# Fitting an antibody to an acidic helix and a strand edge

How does one binder satisfy a helix lined with glutamates, a strand with exposed backbone, and the hydrophobic side chains beside them? Burying the oily parts pays, but a polar group stripped of water needs a new partner. This is the problem posed by our target, a bacterial protein containing a HicB-like antitoxin domain. Every structure and binding effect described here is a computed prediction, not a measurement.

Target: MKQKVLNYTAVFQKEPDGGYTVFVPMLPGCVSYGEDLEEAKKMINEAIELYIESLSEHKEEIPTEENIFYSQININPSKLNTSYA

Starting antibody Fv: VH: EVQLLESGGGLVQPGGSLRLSCAASGFTKRTLYLSWVRQAPGKGLEWVSSISGRRGKQYYADSVKGRFTISRDNSKNTLYLQMNSLRAEDTAVYYCARFDFLSPSAPDPEFVWGQGTTVTVSS VL: QAVLTQPASLSASPGASASLTCTLRSGINVGWMSIYWYQQKPGSPPQYLLRYSSDSPKQQGSGVPSRFSGSKDASANAGILLISGLQSEDEADYYCMIFHSIGLVFGGGTKLTVL

Co-folded model of the target and the binder:
């Protein structure tokens, strides 16, 4: 069964001077910016649509996250010295 | 062979209007990310506006938003830039050019620039 | 701050090599990007040279000599255009470009002089 909705993970980086730089790991070169999270999300959505439209026009395979999973891994810094004990 | 040819430049007073055209040939049924890029005398390249391929969605640099309108006539393979409320800082050579979002592994299409059309905004 | 920064000028001797840098602002990792390079000679429109994402595959414009090549310097967060075996016709302005958001961003350009 083929998925009809494309989903992409976007990574938001808060800038020191304010605003957010956003990139999409599965779409190399897809980068955007917004003054706040709402604008940054809107702008990266637009950039993704443009990117995918271009891939489709060039008959390129459109990447998916179907077999890609993202998770946070928690590390206790006090345990990093175990080899010394 | 893909070719782009700009026209419609000229001398205009501040506050005036001009319409630039870019005749495209060698595109069969679609144009991808088509753009206007300008270059002020002695200055670098500055993106002005783009129109997406199949969707025809319009994008503008902040410096021209609200004053310039990009459009496309697919039946004539022609890109337009309507420039209103022109200012002295809009003086430049205006290029029509193809730019495509491509994956790193994709082969390059034929990337082309037009010859440019000169817009001079002066009293 | 500027998204792309290029030195204003660079000089090199015929037969030598020139390394033109295109530095991205700190929020954008060069490793994410395809860096596009353009050559412009006086009185002429820009011409596409190449784009560089990684060494495989290399993407180079039709008719562009193999002495033009791209690379990245991750520690400097920069794209690099290398021109080896410099010839007098390589004297030109060179621009880098990336797609950014819904538009294009060009560097300020580097004037290469071959002396």
């Amino acid at each position: 069964m083929k998925q009809k909705v494309l989903n992409y993970t976007a990574v938001f980086q808060k800038e020191p001077d304010g605003g957010y730089t956003v990139f999409v790991p599965m779409l190399p070169g897809c980068v955007s910016y917004g003054e706040d999270l709402e604008e940054a999300k809107k702008m990266i959505n637009e950039a993704i649509e443009l990117y995918i439209e271009s891939l489709s026009e060039h008959k390129e395979e459109i990447p998916t996250e179907e077999n890609i999973f993202y998770s946070q891994i928690n590390i206790n810094p006090s345990k990093l010295n175990t080899s010394y004990a | 062979e893909v070719q782009l040819l700009e026209s419609g430049g000229g001398l205009v007073q501040p506050g005036g209007s001009l319409r630039l055209s870019c005749a495209a040939s060698g595109f069969t049924k679609r144009t991808l990310y088509l753009s206007w890029v300008r270059q002020a005398p002695g200055k670098g390249l500055e993106w002005v506006s783009s129109i997406s391929g199949r969707r025809g969605k319009q994008y503008y640099a902040d410096s021209v938003k609200g004053r310039f309108t990009i459009s496309r006539d697919n039946s004539k393979n022609t890109l337009y830039l309507q420039m209103n409320s022109l200012r002295a800082e809009d003086t430049a050579v205006y290029y029509c050019a193809r730019f495509d979002f491509l994956s790193p592994s994709a082969p390059d299409p034929e990337f082309v620039w037009g010859q440019g059309t000169t817009v001079t905004v002066s009293s | 701050q500027a998204v792309l920064t290029q030195p204003a000028s660079l000089s090199a001797s015929p037969g030598a090599s020139a390394s033109l840098t295109c530095t991205l602002r700190s929020g954008i990792n060069v490793g994410w990007m395809s860096i596009y390079w353009y050559q412009q000679k006086p009185g002429s429109p820009p011409q596409y040279l190449l784009r560089y994402s990684s060494d495989s595959p290399k993407q180079q414009g039709s008719g562009v000599p193999s002495r033009f090549s791209g690379s990245k310097d991750a520690s400097a967060n920069a794209g690099i255009l290398l021109i080896s075996g410099l010839q007098s016709e390589d004297e030109a302005d060179y621009y880098c470009m990336i797609f950014h958001s819904i538009g294009l961003v060009f560097g300020g350009g580097t004037k290469l002089t071959v002396l």

Heavy-chain residues carry H:, light-chain residues L:, and target residues no prefix. Numbering is sequential along each chain. The template is the best design so far.

## The helix and its hydrophobic neighbours

How does binding shift with H:F101Y/H:P104K/L:S101N/L:I102A? H:F101 rests against L50 and Y51 and hydrogen-bonds to S54, H:P104 meets P28, L:S101 bonds to V31 and S32, and L:I102 covers M43 and E46.

Predicted binding shifts downward, so the template stays. H:Y101 only grazes L50, H:K104 turns to E60, and L:A102 makes little contact, although L:N101 reaches Y33 and M43. Lost hydrophobic contact may outweigh the gains.

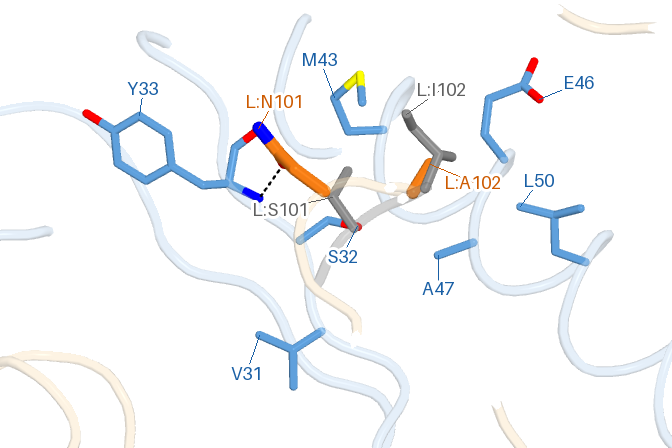
L:S101N/L:I102A near V31, Y33 and M43, with old side chains gray, new ones orange and target residues blue. Here and below, any dashes link polar atoms that lie close in one sampled model; a bond that most other predictions lack is treated as absent in the text.

Does H:D100F/L:W32F help or hurt? H:D100 hydrogen-bonds to H58, and L:W32 spans Q13, F23 and V31.

It hurts predicted binding. H:F100 touches H58 without the hydrogen bond, and L:F32 keeps F23 and a backbone bond to G29 but gives up Q13 and V31. Either the missing polar partner or the smaller ring could be responsible.

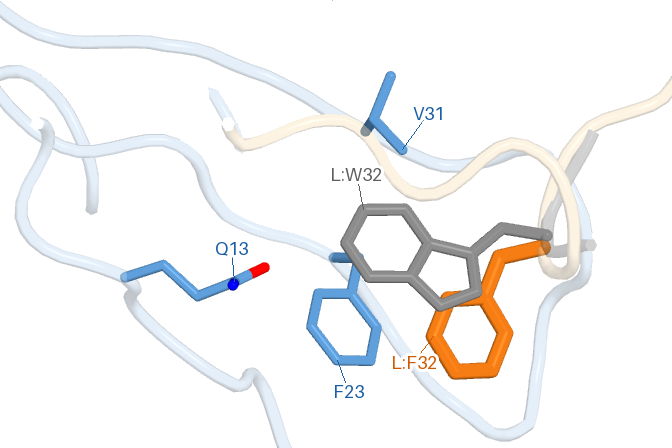
L:W32F beside Q13, F23 and V31.

Imagine the template with H:R54K/H:R55F/H:D100S/L:M33P. The arginines pair with E49, E53 and E57, H:D100 holds H58, and L:M33 lies over G29 and V31. How would affinity compare?

Computed affinity is lower. The antibody repositions, with H:K54 pairing with E49 and H:F55 meeting K42 and M43, while H:S100 and L:P33 hardly reach the target. The original polar contacts probably help set its place along the helix.

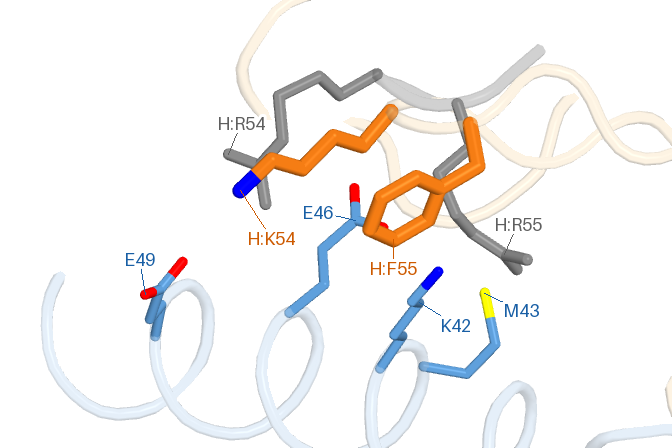
H:R54K/H:R55F near K42, M43, E46 and E49, with the old binder overlaid on the new pose.

## The P28 loop and the strand edge

Suppose someone claims that L:S53Y/L:F99Y makes a better binder. L:S53 has no stable contact, and L:F99 just brushes G29. Do you agree?

The prediction agrees, and this design becomes the template. L:Y53 reaches P28 while L:Y99 still only brushes G29, and H:L32 and H:P109 leave H58. Aromatic rings sit well against proline, so the P28 contact is a plausible reason, though neither swap is tested alone.

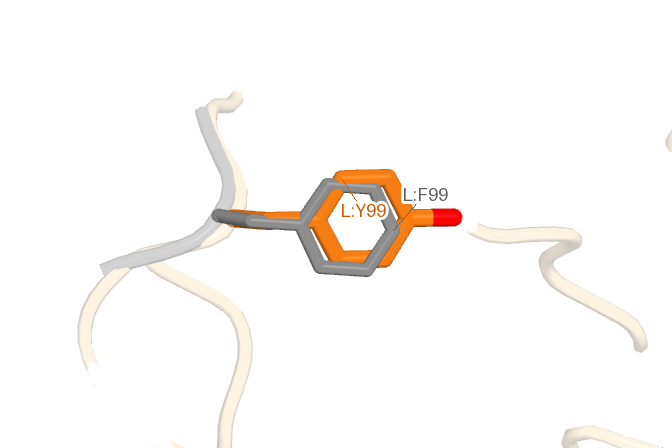
L:F99Y, with no target residue near enough to draw.

Which way, if any, does binding move with H:R54K/L:M33I/L:S101M/L:I102H? H:R54 pairs with E57, L:M33 covers G29 and V31, L:S101 bonds to V31 and S32, and L:I102 touches E46.

Modelled binding moves sharply downward. In an altered pose, L:I33 keeps V31 and L:M101 meets Y33, but H:K54 forms no salt bridge and L:H102 finds no steady partner. Losing both the E57 pairing and the V31 backbone bond may loosen two separate anchors.

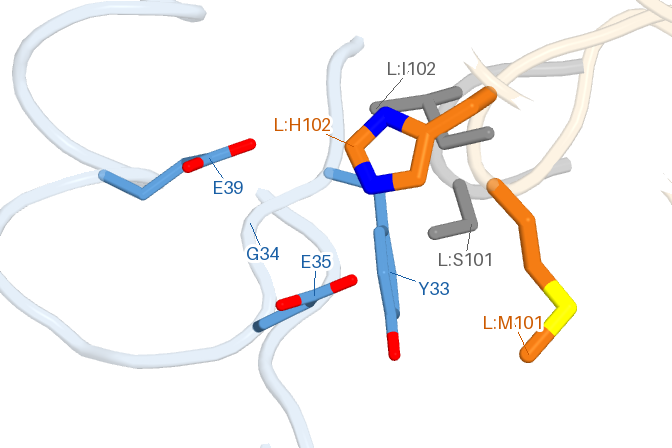
L:S101M/L:I102H near Y33, G34, E35 and E39, with the old binder overlaid on the new pose.

Is H:L102Y/L:I28L/L:S34I a help or a hindrance? H:L102 leans on H58, L:I28 skims T21 and V31, and L:S34 has no lasting contact.

It helps predicted binding, and all three swaps carry forward. H:Y102 and L:L28 keep the same neighbours, while L:I34 settles against P28 and G29. L:S101 gains a bond to the Y33 backbone, although H:R55 releases E53. Fuller coverage of the loop and strand may explain the gain.

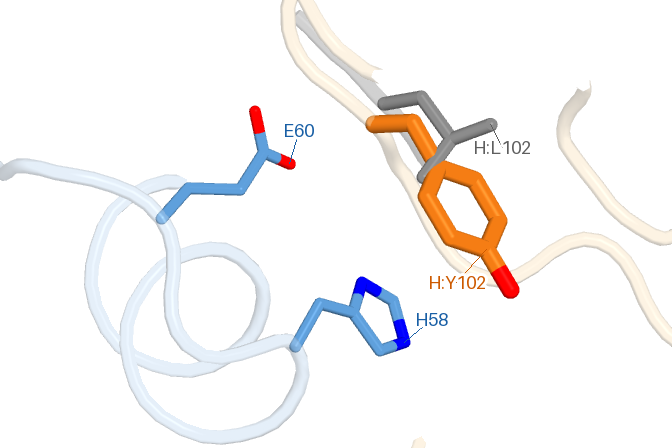
H:L102Y beside H58 and E60.

Picture a design differing only by H:R54Y/H:R98G/H:F101S/H:S103N. In the template, H:R54 pairs with E57, H:R98 grazes H58, H:F101 sits against Y51 and L55, and H:S103 bonds to E60. Where would its affinity stand?

It is predicted to be far lower. H:Y54 touches E53 and H:N103 touches L55, but the former bonds to E57 and E60 are gone. H:S101 makes only faint contact, and H:G98 has no steady partner. Stripping away charge and hydrophobic bulk together probably accounts for the large drop.

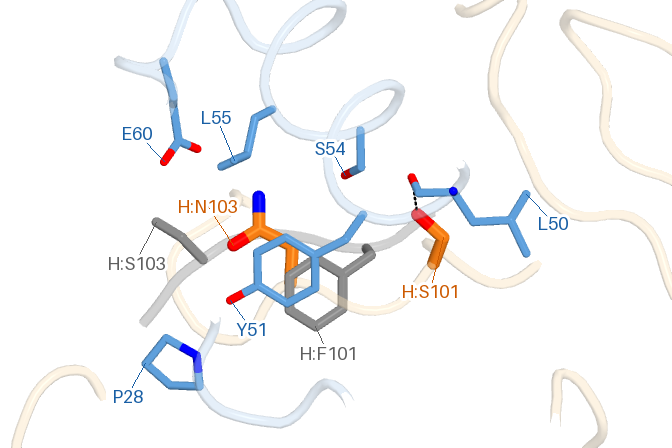
H:F101S/H:S103N among L50, Y51, S54, L55 and E60.

Would you accept that L:M33F/L:H100F/L:S101N/L:I102S improves on the template? L:M33 touches V31, L:H100 skims V31 and Y33, L:S101 bonds to the backbone of both, and L:I102 meets M43 and E46.

The computed binding is indeed better, making this the template. L:F33 keeps V31, L:F100 lies along V31, S32 and Y33, L:N101 retains the backbone bonds and adds M43, and L:S102 bonds to the A47 backbone. H:R55 also regains E53. Covering the strand while satisfying its backbone likely helps. L:S101N also appears in the first design, which loses, so its company seems to matter.

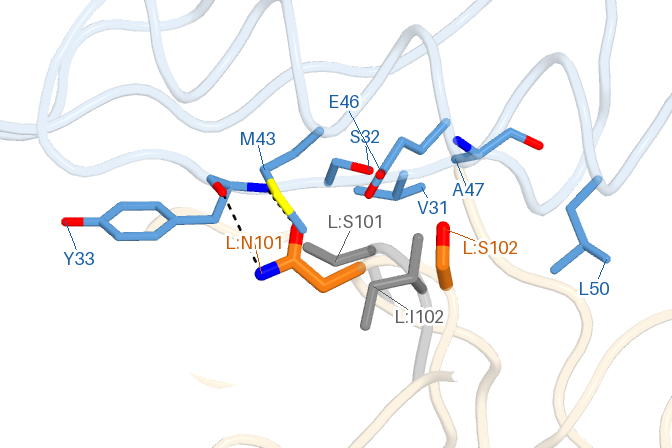
L:S101N/L:I102S near V31, Y33, M43 and A47.

## Aromatic rings and backbone bonds

What happens to binding with H:F101M/H:S103T/L:N101F? H:F101 engages Y51 and S54, H:S103 bonds to E60, and L:N101 bonds to V31 and Y33.

Predicted binding falls. H:M101 and H:T103 preserve their contacts and add L50 and L55, respectively. L:F101 rests on Y33 and M43 without the strand bonds, and L:S102 loses A47. The added hydrophobic contact apparently cannot replace those hydrogen bonds.

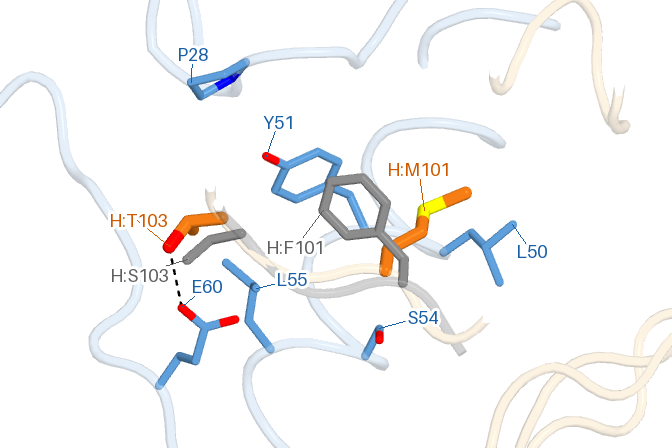
H:F101M/H:S103T among L50, Y51, L55 and E60.

Does H:L32F/L:W32Y/L:N101D do good or harm? H:L32 touches E57 and H58, L:W32 covers T21, F23 and V31, and L:N101 holds the strand edge.

It harms modelled binding. H:F32 loses steady contact, and L:Y32 keeps F23 and G29 but leaves T21 and V31, echoing the earlier phenylalanine. L:D101 keeps the asparagine's contacts but brings negative charge to an acidic surface. Any of these could contribute.

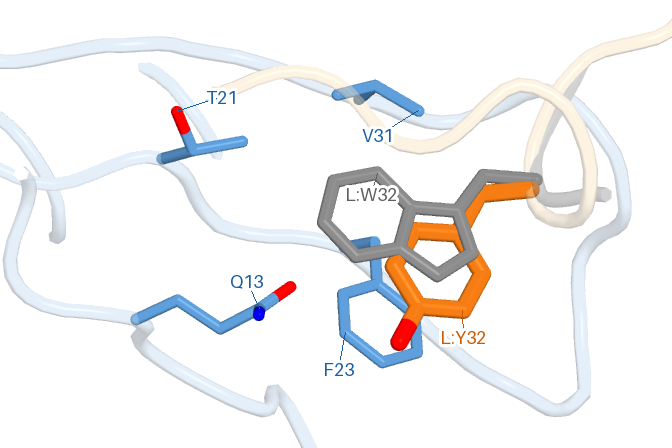
L:W32Y beside Q13, T21, F23 and V31.

Now imagine H:R55K/L:G27N/L:I34Y/L:N101Y. Beforehand, H:R55 pairs with E53, L:G27 bonds to Q13, L:I34 lightly touches P28 and G29, and L:N101 bonds to V31 and Y33. Would affinity be higher, lower or similar?

Expected affinity is lower. H:K55 switches to E49, L:N27 adds E15, L:Y34 stays peripheral, and L:Y101 bonds to S32 and E39 instead. The pose changes and H:F101 leaves Y51 and S54, suggesting that the new bonds come at the expense of the helix contacts.

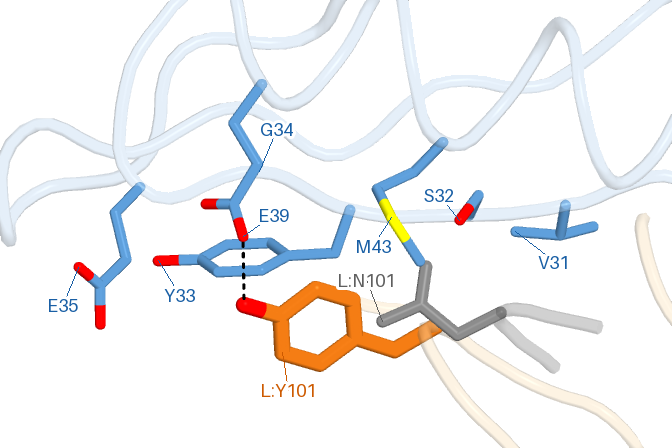
L:N101Y near V31, S32, Y33, E39 and M43.

Is it fair to call H:S52Y/H:F101T/L:G27S the better binder? H:S52 skims L50 and E53, H:F101 meets Y51 and S54, and L:G27 bonds through its backbone to Q13.

No, it is predicted to bind worse. H:Y52 settles on L50, H:T101 keeps both partners, and L:S27 adds a bond to E15, so these contacts do not explain the result. Losses elsewhere, including the salt bridge from H:R55 to E53, may matter.

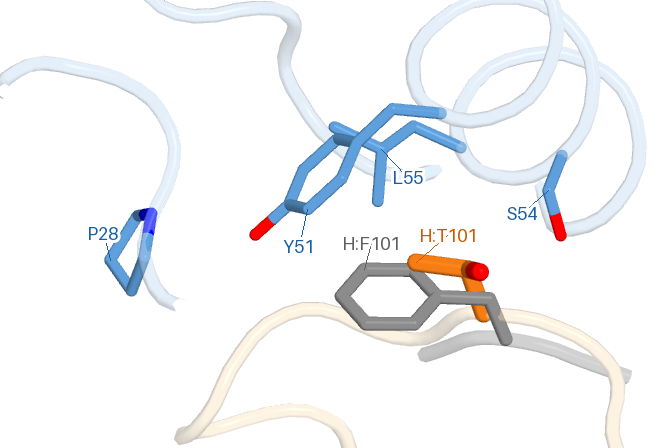
H:F101T near P28, Y51, S54 and L55.

## The glutamates around the site

How does binding respond to H:S103I/H:P104T/L:G27E? H:S103 bonds to E60, H:P104 rests against P28, and L:G27 bonds to Q13.

Computed binding declines. H:I103 trades E60 for H58, and H:T104 leaves P28. L:E27 keeps Q13 but sits close to E15, which loses its salt bridge with L:R25. Repulsion between the acids and the lost E60 bonds are both likely costs.

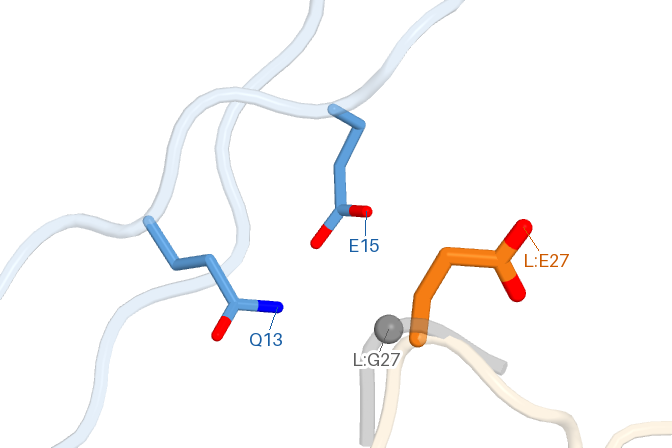
L:G27E beside Q13 and E15.

Will H:Y33I/H:R54N/H:F101W/L:I34S help or hurt? H:Y33 touches L50, H:R54 pairs with E57, H:F101 engages Y51 and S54, and L:I34 brushes the P28 loop.

It hurts predicted binding greatly. H:I33 keeps L50, H:N54 bonds to E53 with no salt bridge, H:W101 covers L50, Y51 and S54 without the backbone bond, and L:S34 disengages. Backbone bonds from H:S103 to E60 and L:N101 to V31 also vanish, perhaps because the combined size changes disturb how the loops sit.

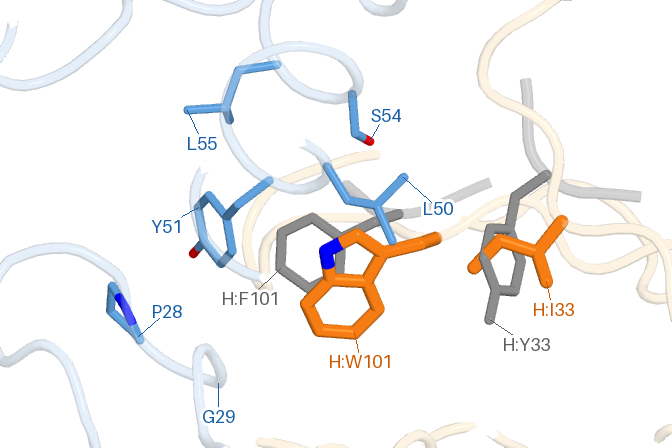
H:Y33I/H:F101W near P28, L50, Y51 and S54.

Consider a version carrying just H:R55Y/L:I34Y. H:R55 pairs with E53, and L:I34 skims P28 and G29. How would it compare with the template?

Its predicted affinity is lower. L:Y34 lies against P28, but H:Y55 scarcely reaches E53, and heavy-chain contacts with Y51, H58 and E60 rearrange. A neutral ring cannot form the salt bridge, which may be part of the cost.

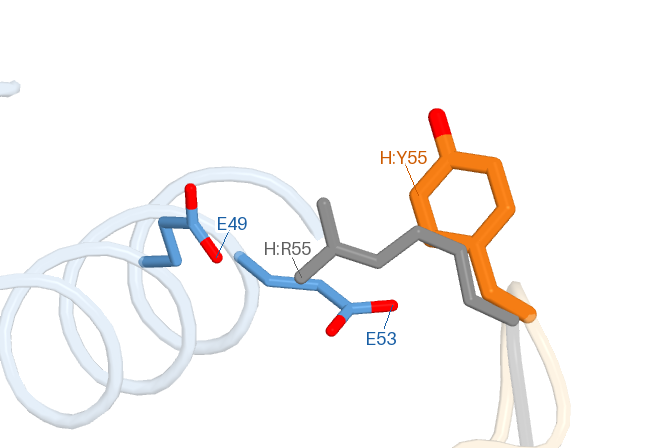
H:R55Y beside E49 and E53.

## The whole interface

The best design combines H:L102Y with L:I28L/L:M33F/L:S34I/L:S53Y/L:F99Y/L:H100F/L:S101N/L:I102S. It is predicted to bind far better than the start, with a confidently modelled interface.

Its sequence: VH: EVQLLESGGGLVQPGGSLRLSCAASGFTKRTLYLSWVRQAPGKGLEWVSSISGRRGKQYYADSVKGRFTISRDNSKNTLYLQMNSLRAEDTAVYYCARFDFYSPSAPDPEFVWGQGTTVTVSS VL: QAVLTQPASLSASPGASASLTCTLRSGLNVGWFIIYWYQQKPGSPPQYLLRYYSDSPKQQGSGVPSRFSGSKDASANAGILLISGLQSEDEADYYCMIYFNSGLVFGGGTKLTVL

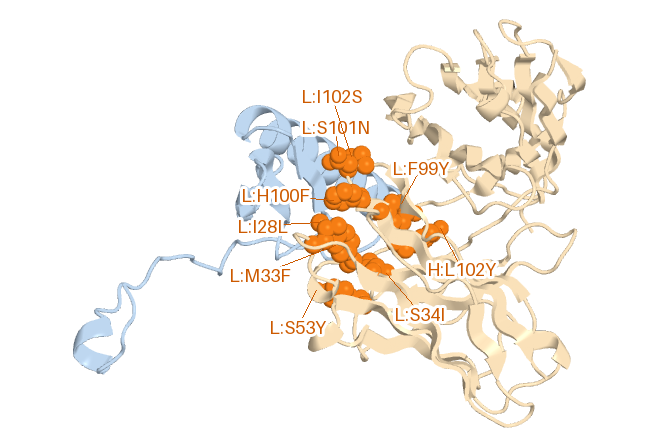
The final complex, with the target pale blue, the binder pale orange and side chains that differ from the start as orange spheres.

So what does this target want? Because swaps always come in groups, each preference is an inference. Along the helix, the predictions favor positive charge: H:R54 facing E57, H:R55 facing E53 and H:K57 facing E46. They favor aromatic cover for L50 and Y51 from H:Y33, H:Y59 and H:F101, with hydrogen bonds from H:D100 and H:Y102 to H58 and from H:S103 to E60.

Over the strands and loop, they favor the broad ring of L:W32, phenylalanines at L:33 and L:100 against V31, and L:Y53, L:I34 and H:P104 around P28. Small, neutral polar residues at L:101 and L:102 suit the backbone of V31, Y33 and A47.

The predictions disfavor designs that replace H:F101 or either helix-facing arginine, shrink L:W32, put an acid beside E15, or fill L:101 with a bulky side chain that gives up the V31 backbone bond.